The binder covers a surface of strands and loops on a DUF2513 domain-containing protein from Clostridium. An aromatic-rich loop forms one part of this site, and short strands joined by a turn form the other. The binder is a 65-residue miniprotein that lays two helices across both.

Target sequence: MKLNNDCIRDILLYVEKNTTYEYPFASAEDLISHLTQYDKDTINYHIRKAHQGGLIDAINYRDGVPLDISFLSWKGHEYIDTIRDDKVWGKLKDLTKDIASVSLPLLVKLAEDVIKSFLAE

Starting binder sequence: DELLELYRERFMYYFAAYGKADDRFEAAKENGDADLEKYRRIEDEYFERKETAKAEYRAAHRAAQ

Computed backbone of the complex, before any changes:
């Protein structure tokens, strides 16, 4: 399955909104029900990729299926803080549209550069 | 309060313990370990404990609202 960075972004935004110190987990089932623009397999794939990419601290799986999702990692917070703005996100997608494979580390780096260019304007 | 924090700590403990048990089971599965059923039984036990701790914490958290 090809990585969908809109899906990653939507997952991270959901996790940020739905986790606190006092309530430190989000339900993958509830996340799937909230993000109805994606099917279940797409969301489960991208939850695992966000975890493997170090953007989410911990996930409880059952038979390979995500169940409970903990906080965003420090890196996950930095990433979402840089890309939450739709103008930044749109520019980032425009910059990467002709690249066949863009890793999460590269996206983080590019997002930082986009923000710096907007601040220099 | 102190009681809510005890439920939270218990859930967080079993969240981590189940995660470790699941990691060991998945590794045993991938490697074709002869003890796979042992790892599955341990994972199942921690899963039940984690789900119970989660439910107790959710209930305690709601009651404190």
């Amino acid at each position: 399955m090809k990585l969908n960075n809109d899906c990653i972004r939507d997952i991270l935004l959901y996790v940020e909104k739905n986790t606190t110190y006092e309530y430190p987990f989000a339900s993958a089932e509830d996340l799937i029900s909230h993000l109805t623009q994606y099917d279940k397999d797409t969301i489960n794939y991208h939850i695992r990729k966000a975890h493997q990419g170090g953007l989410i601290d911990a996930i409880n799986y059952r038979d390979g299926v995500p169940l409970d999702i903990s906080f965003l990692s420090w890196k996950g917070h930095e990433y979402i803080d840089t890309i939450r703005d739709d103008k930044v996100w749109g520019k980032l997608k425009d910059l990467t549209k002709d690249i066949a494979s863009v890793s999460l580390p590269l996206l983080v780096k590019l997002a930082e550069d986009v923000i710096k260019s907007f601040l220099a304007e | 309060d102190e009681l809510l924090e005890l439920y939270r700590e218990r859930f967080m403990y079993y969240f981590a313990a189940y995660g470790k048990a699941d990691d060991r089971f998945e590794a045993a599965k991938e490697n074709g370990d002869a003890d796979l059923e042992k790892y599955r039984r341990i994972e199942d036990e921690y899963f039940e404990r984690k789900e119970t701790a989660k439910a107790e914490y959710r209930a305690a958290h709601r009651a404190a609202q």

All structures and binding outcomes here are computed, and none is measured. Each design is made from the best so far, called the working design, and its edits carry forward only if predicted binding improves.

## Design 1

With p.Lys54Asn, in helix 2, predicted binding suffers. The binder's lysine forms a salt bridge with target Asp68, whereas the shorter, neutral asparagine hydrogen-bonds to target Tyr23, apparently a poor exchange.

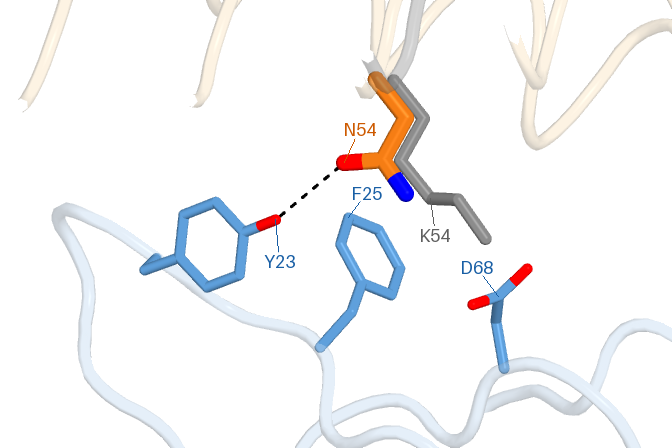
The p.Lys54Asn edit beside target Tyr23, Phe25 and Asp68, with the old side chain gray, the new one orange and target residues blue. These views use one predicted model apiece and draw its polar contacts as dashes; the text follows the consensus of the predictions, so the two can differ.

## Design 2

Of the working design and the variant carrying p.Glu5Tyr and p.His61Tyr, the better predicted binder is the variant. Binder Glu5, in helix 1, grazes target Tyr21, and its replacement has no steady contact. In helix 2, tyrosine rests against target Tyr23, as histidine does. Binder Arg8 gains a hydrogen bond to the backbone of target Glu22. Neither edit can be credited alone, and both are kept.

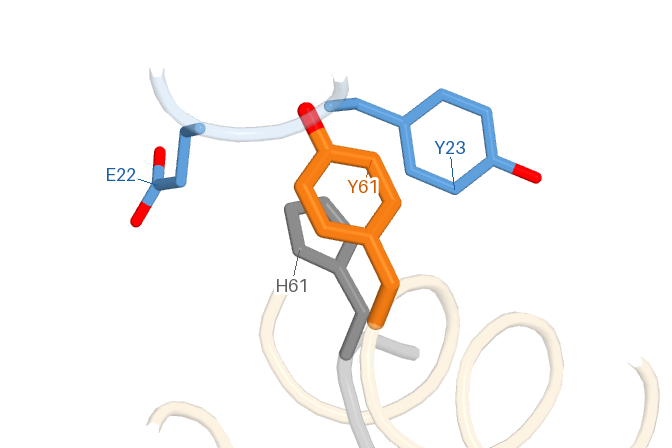
The p.His61Tyr edit beside target Glu22 and Tyr23.

## Design 3

The edit p.Phe15Asn renders the binder far less potent in prediction. From helix 1, the phenylalanine lies against target Phe25, Ala58, Ile59, Asn60 and Asp68. Asparagine adds a hydrogen bond to target Asn60 but retains packing only with Phe25. A small amide probably cannot replace a ring that covers so much surface.

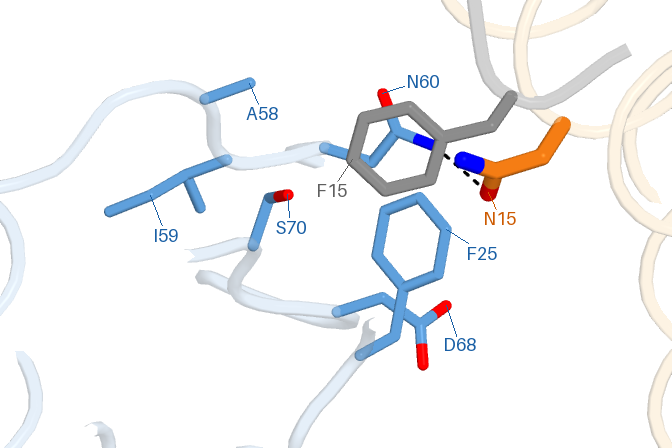
The p.Phe15Asn edit among target Phe25, Ala58, Ile59, Asn60 and Asp68.

## Design 4

In this binder, p.Glu51Ala with p.Arg58Asp does not appreciably alter predicted binding. Both lie in helix 2. Alanine removes a negative charge near target Asp68, while aspartate stays against target Tyr23 and adds a hydrogen bond to it. Binder Lys54 loses its salt bridge, so gains and losses may cancel.

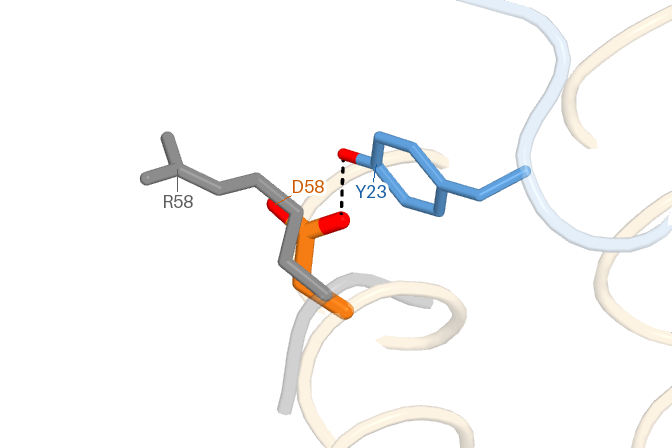
The p.Arg58Asp edit beside target Tyr23.

## Design 5

The p.Phe15Pro variant looks, in prediction, like a far worse binder than the working design. It cannot be placed reliably on the target, so its contacts are unknown. Proline removes the aromatic ring and, lacking a backbone amide hydrogen, may also distort helix 1.

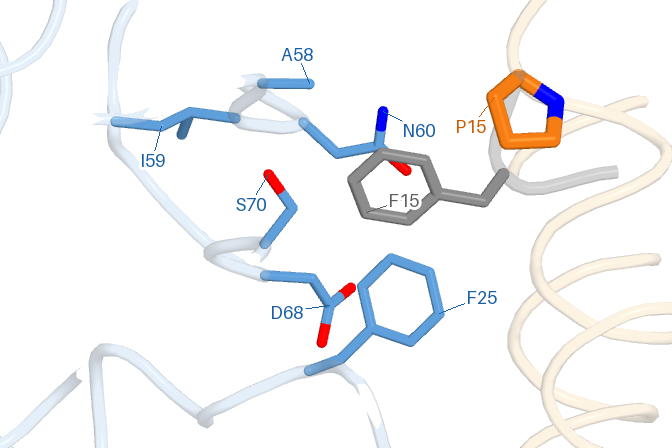
The p.Phe15Pro variant, laid onto the working design's pose, near target Phe25, Asn60 and Asp68.

## Design 6

The edit p.Tyr61Met is expected to leave binding much as it is. Methionine preserves the contact with target Tyr23 and also reaches Glu22, suggesting that this binder position does not need a ring. Tyrosine stays in the working design.

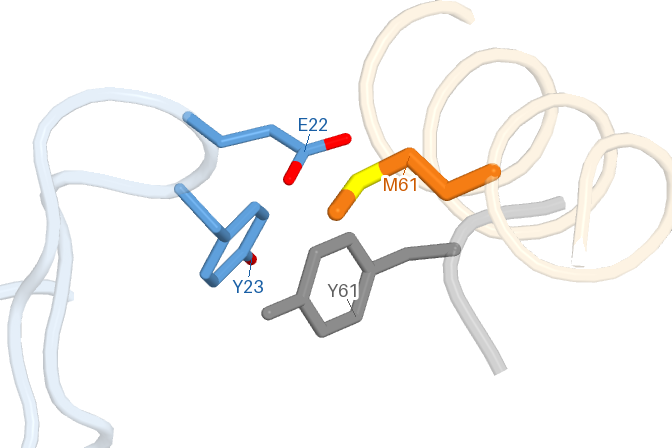
The p.Tyr61Met edit beside target Glu22 and Tyr23.

## Design 7

With p.Asp44Tyr, in helix 2, predicted binding suffers. Aspartate forms a salt bridge with target Arg62, which tyrosine hardly reaches. Losing a close polar partner for that arginine is the likely cost.

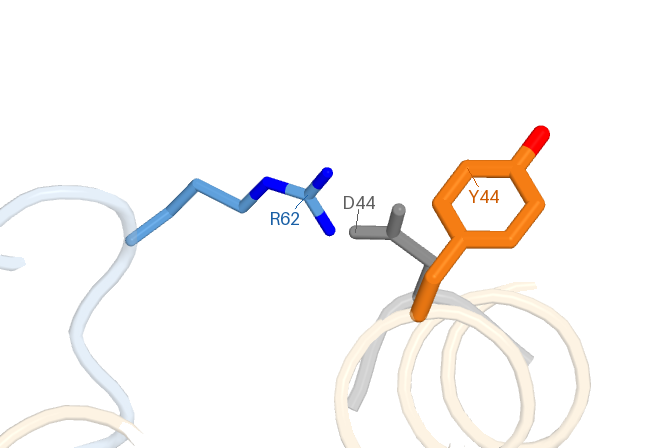
The p.Asp44Tyr edit beside target Arg62.

## Design 8

Of the working design and the p.Glu26His variant, neither is the better predicted binder. The helix 1 glutamate only brushes target Asp63 and Gly64, and histidine makes no lasting contact, so little seems at stake here.

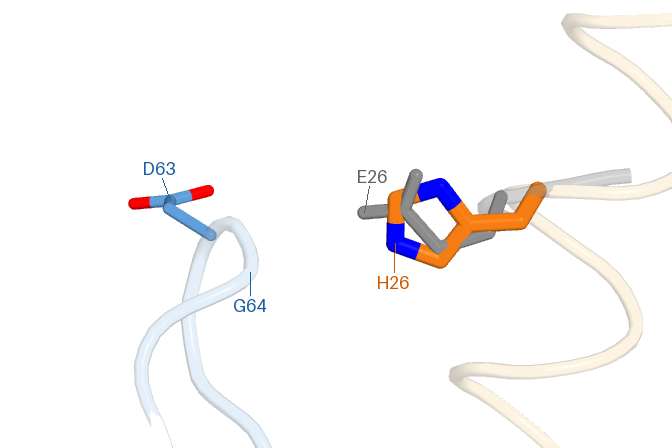
The p.Glu26His edit near target Asp63 and Gly64.

## Design 9

Together, p.Arg8Gly and p.Phe11Trp render the binder less potent in prediction. The helix 1 arginine lies against target Tyr21 and Glu22 and hydrogen-bonds to their backbone. Glycine loses all of this and generally destabilizes helices. Tryptophan keeps the phenylalanine's contact with target Phe25 and adds Tyr23. The lost contacts offer a plausible explanation, but the effects of the two edits cannot be separated.

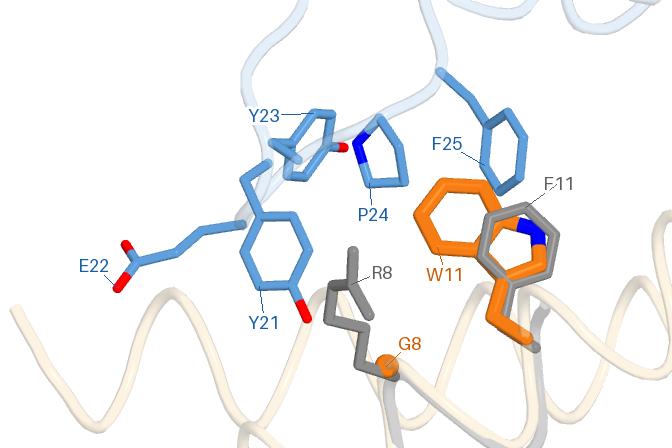
The p.Arg8Gly and p.Phe11Trp edits along target Tyr21 to Phe25.

## Design 10

In this binder, p.Tyr18Lys greatly reduces predicted binding. Like the helix 1 tyrosine, lysine touches target Asn60 and hydrogen-bonds to the backbone of target Tyr61, but it does not pack against the latter. Binder Met12 and Phe15 also lose contact with target Phe25. Since the hydrogen bond survives, the ring's packing is probably what matters.

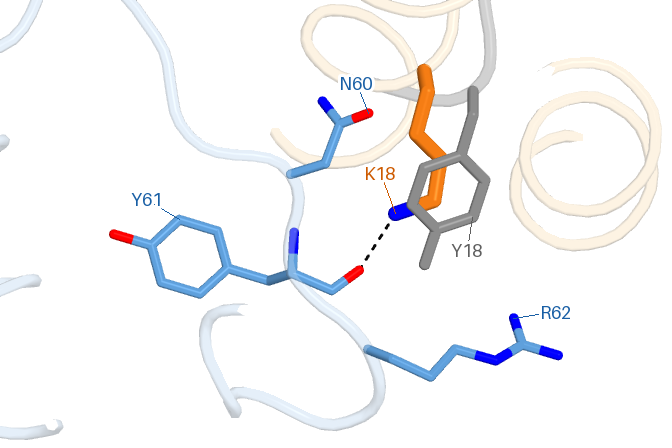
The p.Tyr18Lys edit beside target Asn60, Tyr61 and Arg62.

## Design 11

The variant with p.Tyr7Arg and p.Tyr61His looks like neither a better nor a worse predicted binder than the working design. Binder position 7 has no steady target contact before or after. The restored histidine trades target Tyr23 for packing and a hydrogen bond with Glu22, again suggesting a tolerant position.

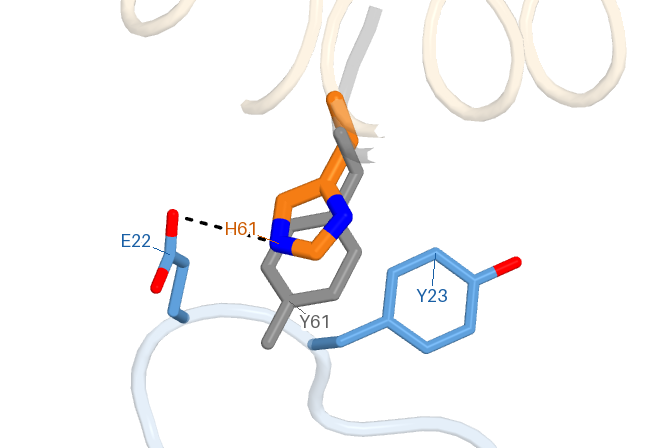
The p.Tyr61His edit beside target Glu22 and Tyr23.

## Design 12

The edit p.Asp22Tyr is expected to improve binding and is kept. The helix 1 aspartate scarcely meets target Tyr61. Tyrosine lies against target Tyr61 and Arg62 and hydrogen-bonds to the backbone of Gly64. A ring tipped with a hydroxyl appears to suit this turn, supplying both reach and a polar anchor.

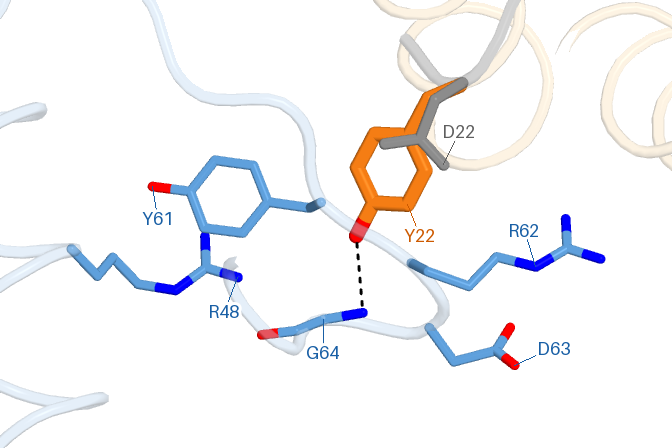
The p.Asp22Tyr edit beside target Tyr61, Arg62, Asp63 and Gly64.

## Design 13

With p.Phe25Tyr, in the binder's first helix, predicted binding is essentially unaffected. Neither ring steadily touches the target, so the added hydroxyl presumably has nothing to contribute.

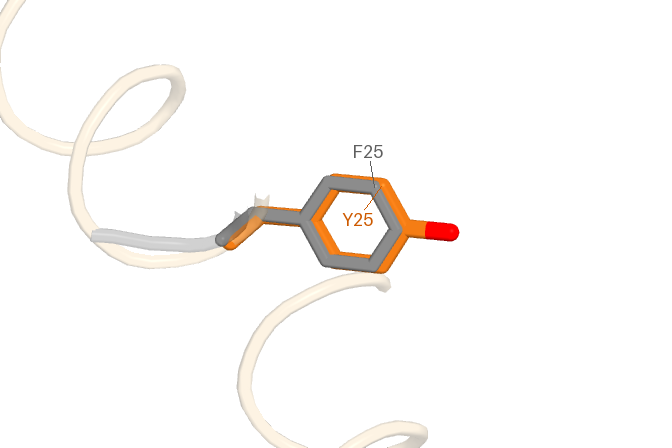
The binder's p.Phe25Tyr edit, with no target residue close enough to draw.

## Design 14

Of the working design, now carrying Tyr22, and a new p.Phe15Asn variant, the better predicted binder is the working design, by a wide margin. Asparagine again hydrogen-bonds to target Asn60 but gives up packing against Ala58, Ile59, Asn60 and Asp68. The added tyrosine evidently does not make the binder's Phe15 dispensable.

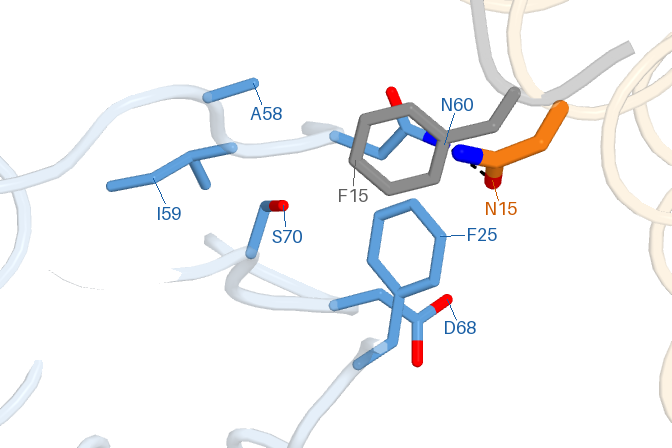
The p.Phe15Asn edit among target Phe25, Ala58, Ile59, Asn60 and Asp68.

## Design 15

The edit p.Lys50Trp renders the binder less potent in prediction. The helix 2 lysine touches target Asn60 and forms a salt bridge with Asp68. Tryptophan spreads over target Asn60, Leu67 and Asp68, but the wider packing apparently does not repay the lost charge pairing.

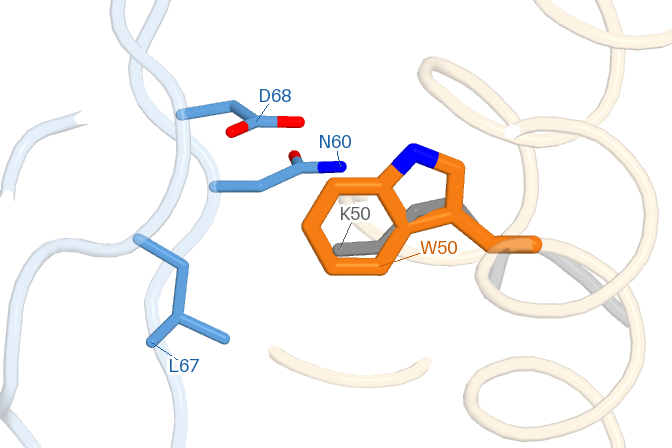
The p.Lys50Trp edit beside target Asn60, Leu67 and Asp68.

## Design 16

In this binder, p.Tyr22Asn with p.Lys50His reduces predicted binding. Asparagine hydrogen-bonds to the backbone of target Tyr61 but loses the tyrosine's packing and its bond to target Gly64. Histidine, shorter than lysine and mostly neutral, only skims target Asn60 and Asp68, with no salt bridge. Either loss, or both, could be responsible.

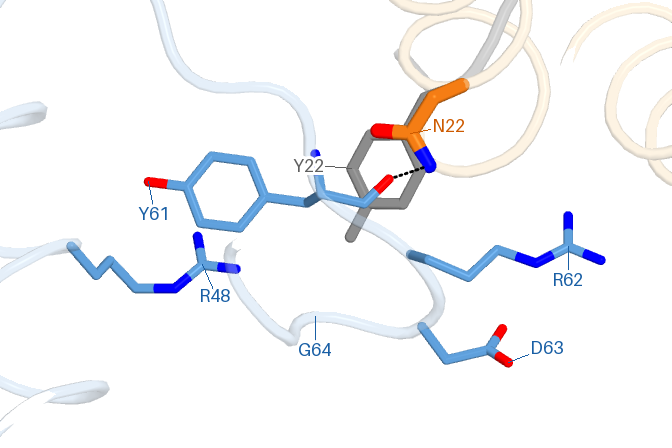
The p.Tyr22Asn edit beside target Tyr61, Arg62, Asp63 and Gly64.

## Design 17

The p.Tyr57Phe variant looks like a better predicted binder than the working design and replaces it. The helix 2 tyrosine touches target Tyr23 and hydrogen-bonds to the backbone of Glu22. Phenylalanine forgoes that bond and nestles against target Tyr23, Pro24 and Phe25. Target Phe25 also exchanges binder Met12 and Phe15 for Lys54 and Arg58 as partners. Removing the hydroxyl may let the ring settle more fully onto the loop's nonpolar surface.

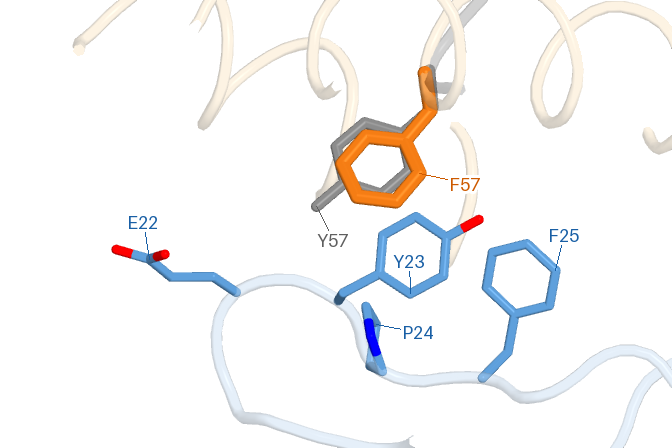
The p.Tyr57Phe edit beside target Glu22, Tyr23, Pro24 and Phe25.

## Design 18

The edit p.Asp44Asn is expected to leave binding about as it is. A hydrogen bond to target Arg62 replaces the salt bridge. Taken with the tyrosine variant, this suggests that a compact polar partner matters more here than the charge itself.

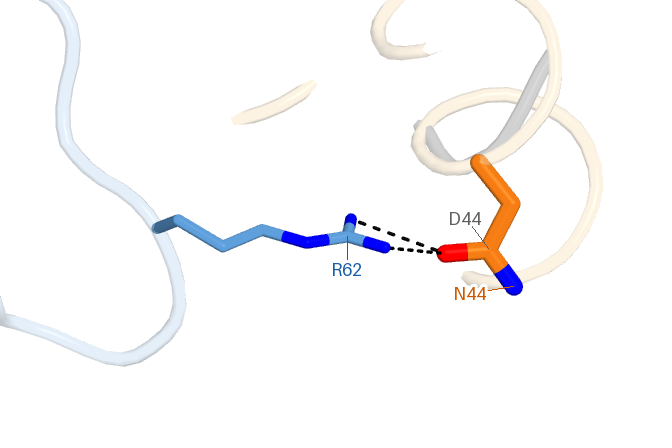
The p.Asp44Asn edit beside target Arg62.

## Design 19

With p.Glu43Tyr, in helix 2, predicted binding suffers. Glutamate forms a salt bridge with target Arg62, despite lying near the like-charged Asp63. Tyrosine packs against that arginine and hydrogen-bonds to it and to the backbone of target Asp63. However, binder Arg40 also loses its salt bridge with Asp63, and the lost charge pairs probably outweigh the new contacts.

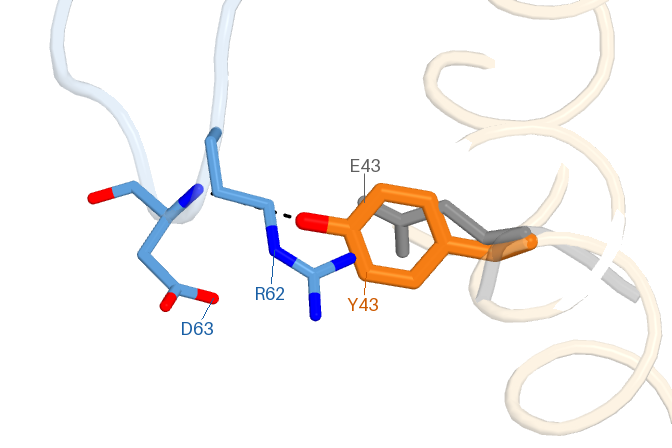
The p.Glu43Tyr edit beside target Arg62 and Asp63.

## The resulting binder

The best design overall carries p.Glu5Tyr, p.Asp22Tyr, p.Tyr57Phe and p.His61Tyr. It is predicted to bind far better than the starting design, and its interface is modelled with confidence.

Final binder sequence: DELLYLYRERFMYYFAAYGKAYDRFEAAKENGDADLEKYRRIEDEYFERKETAKAEFRAAYRAAQ

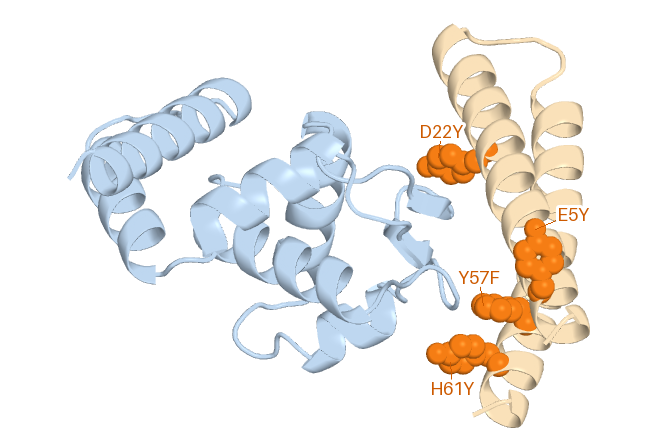
The final complex, with the target pale blue, the binder pale orange and side chains that differ from the start as orange spheres.

## What the target wants from a binder

The predictions favor aromatic side chains at binder positions 15, 18 and 22: phenylalanine over target Ala58 to Asn60, and tyrosines along target Tyr61 and the adjoining turn. On the target loop from Tyr21 to Phe25, they prefer phenylalanine to tyrosine at binder position 57. Binder Arg8 bonds to this loop's backbone and seems worth keeping, although it is never edited alone.

Around these rings, the predictions favor lysines at binder positions 50 and 54 facing target Asp68, and glutamate at 43 with aspartate or asparagine at 44 facing target Arg62. Binder positions 7, 25, 26 and 61 tolerate the substitutions tried. The changes to avoid are replacing the binder's Phe15 or Tyr18 with a polar residue, putting proline at position 15, and trading the charged side chains at 43, 44 or 50 for bulky rings, even where a ring touches more of the target.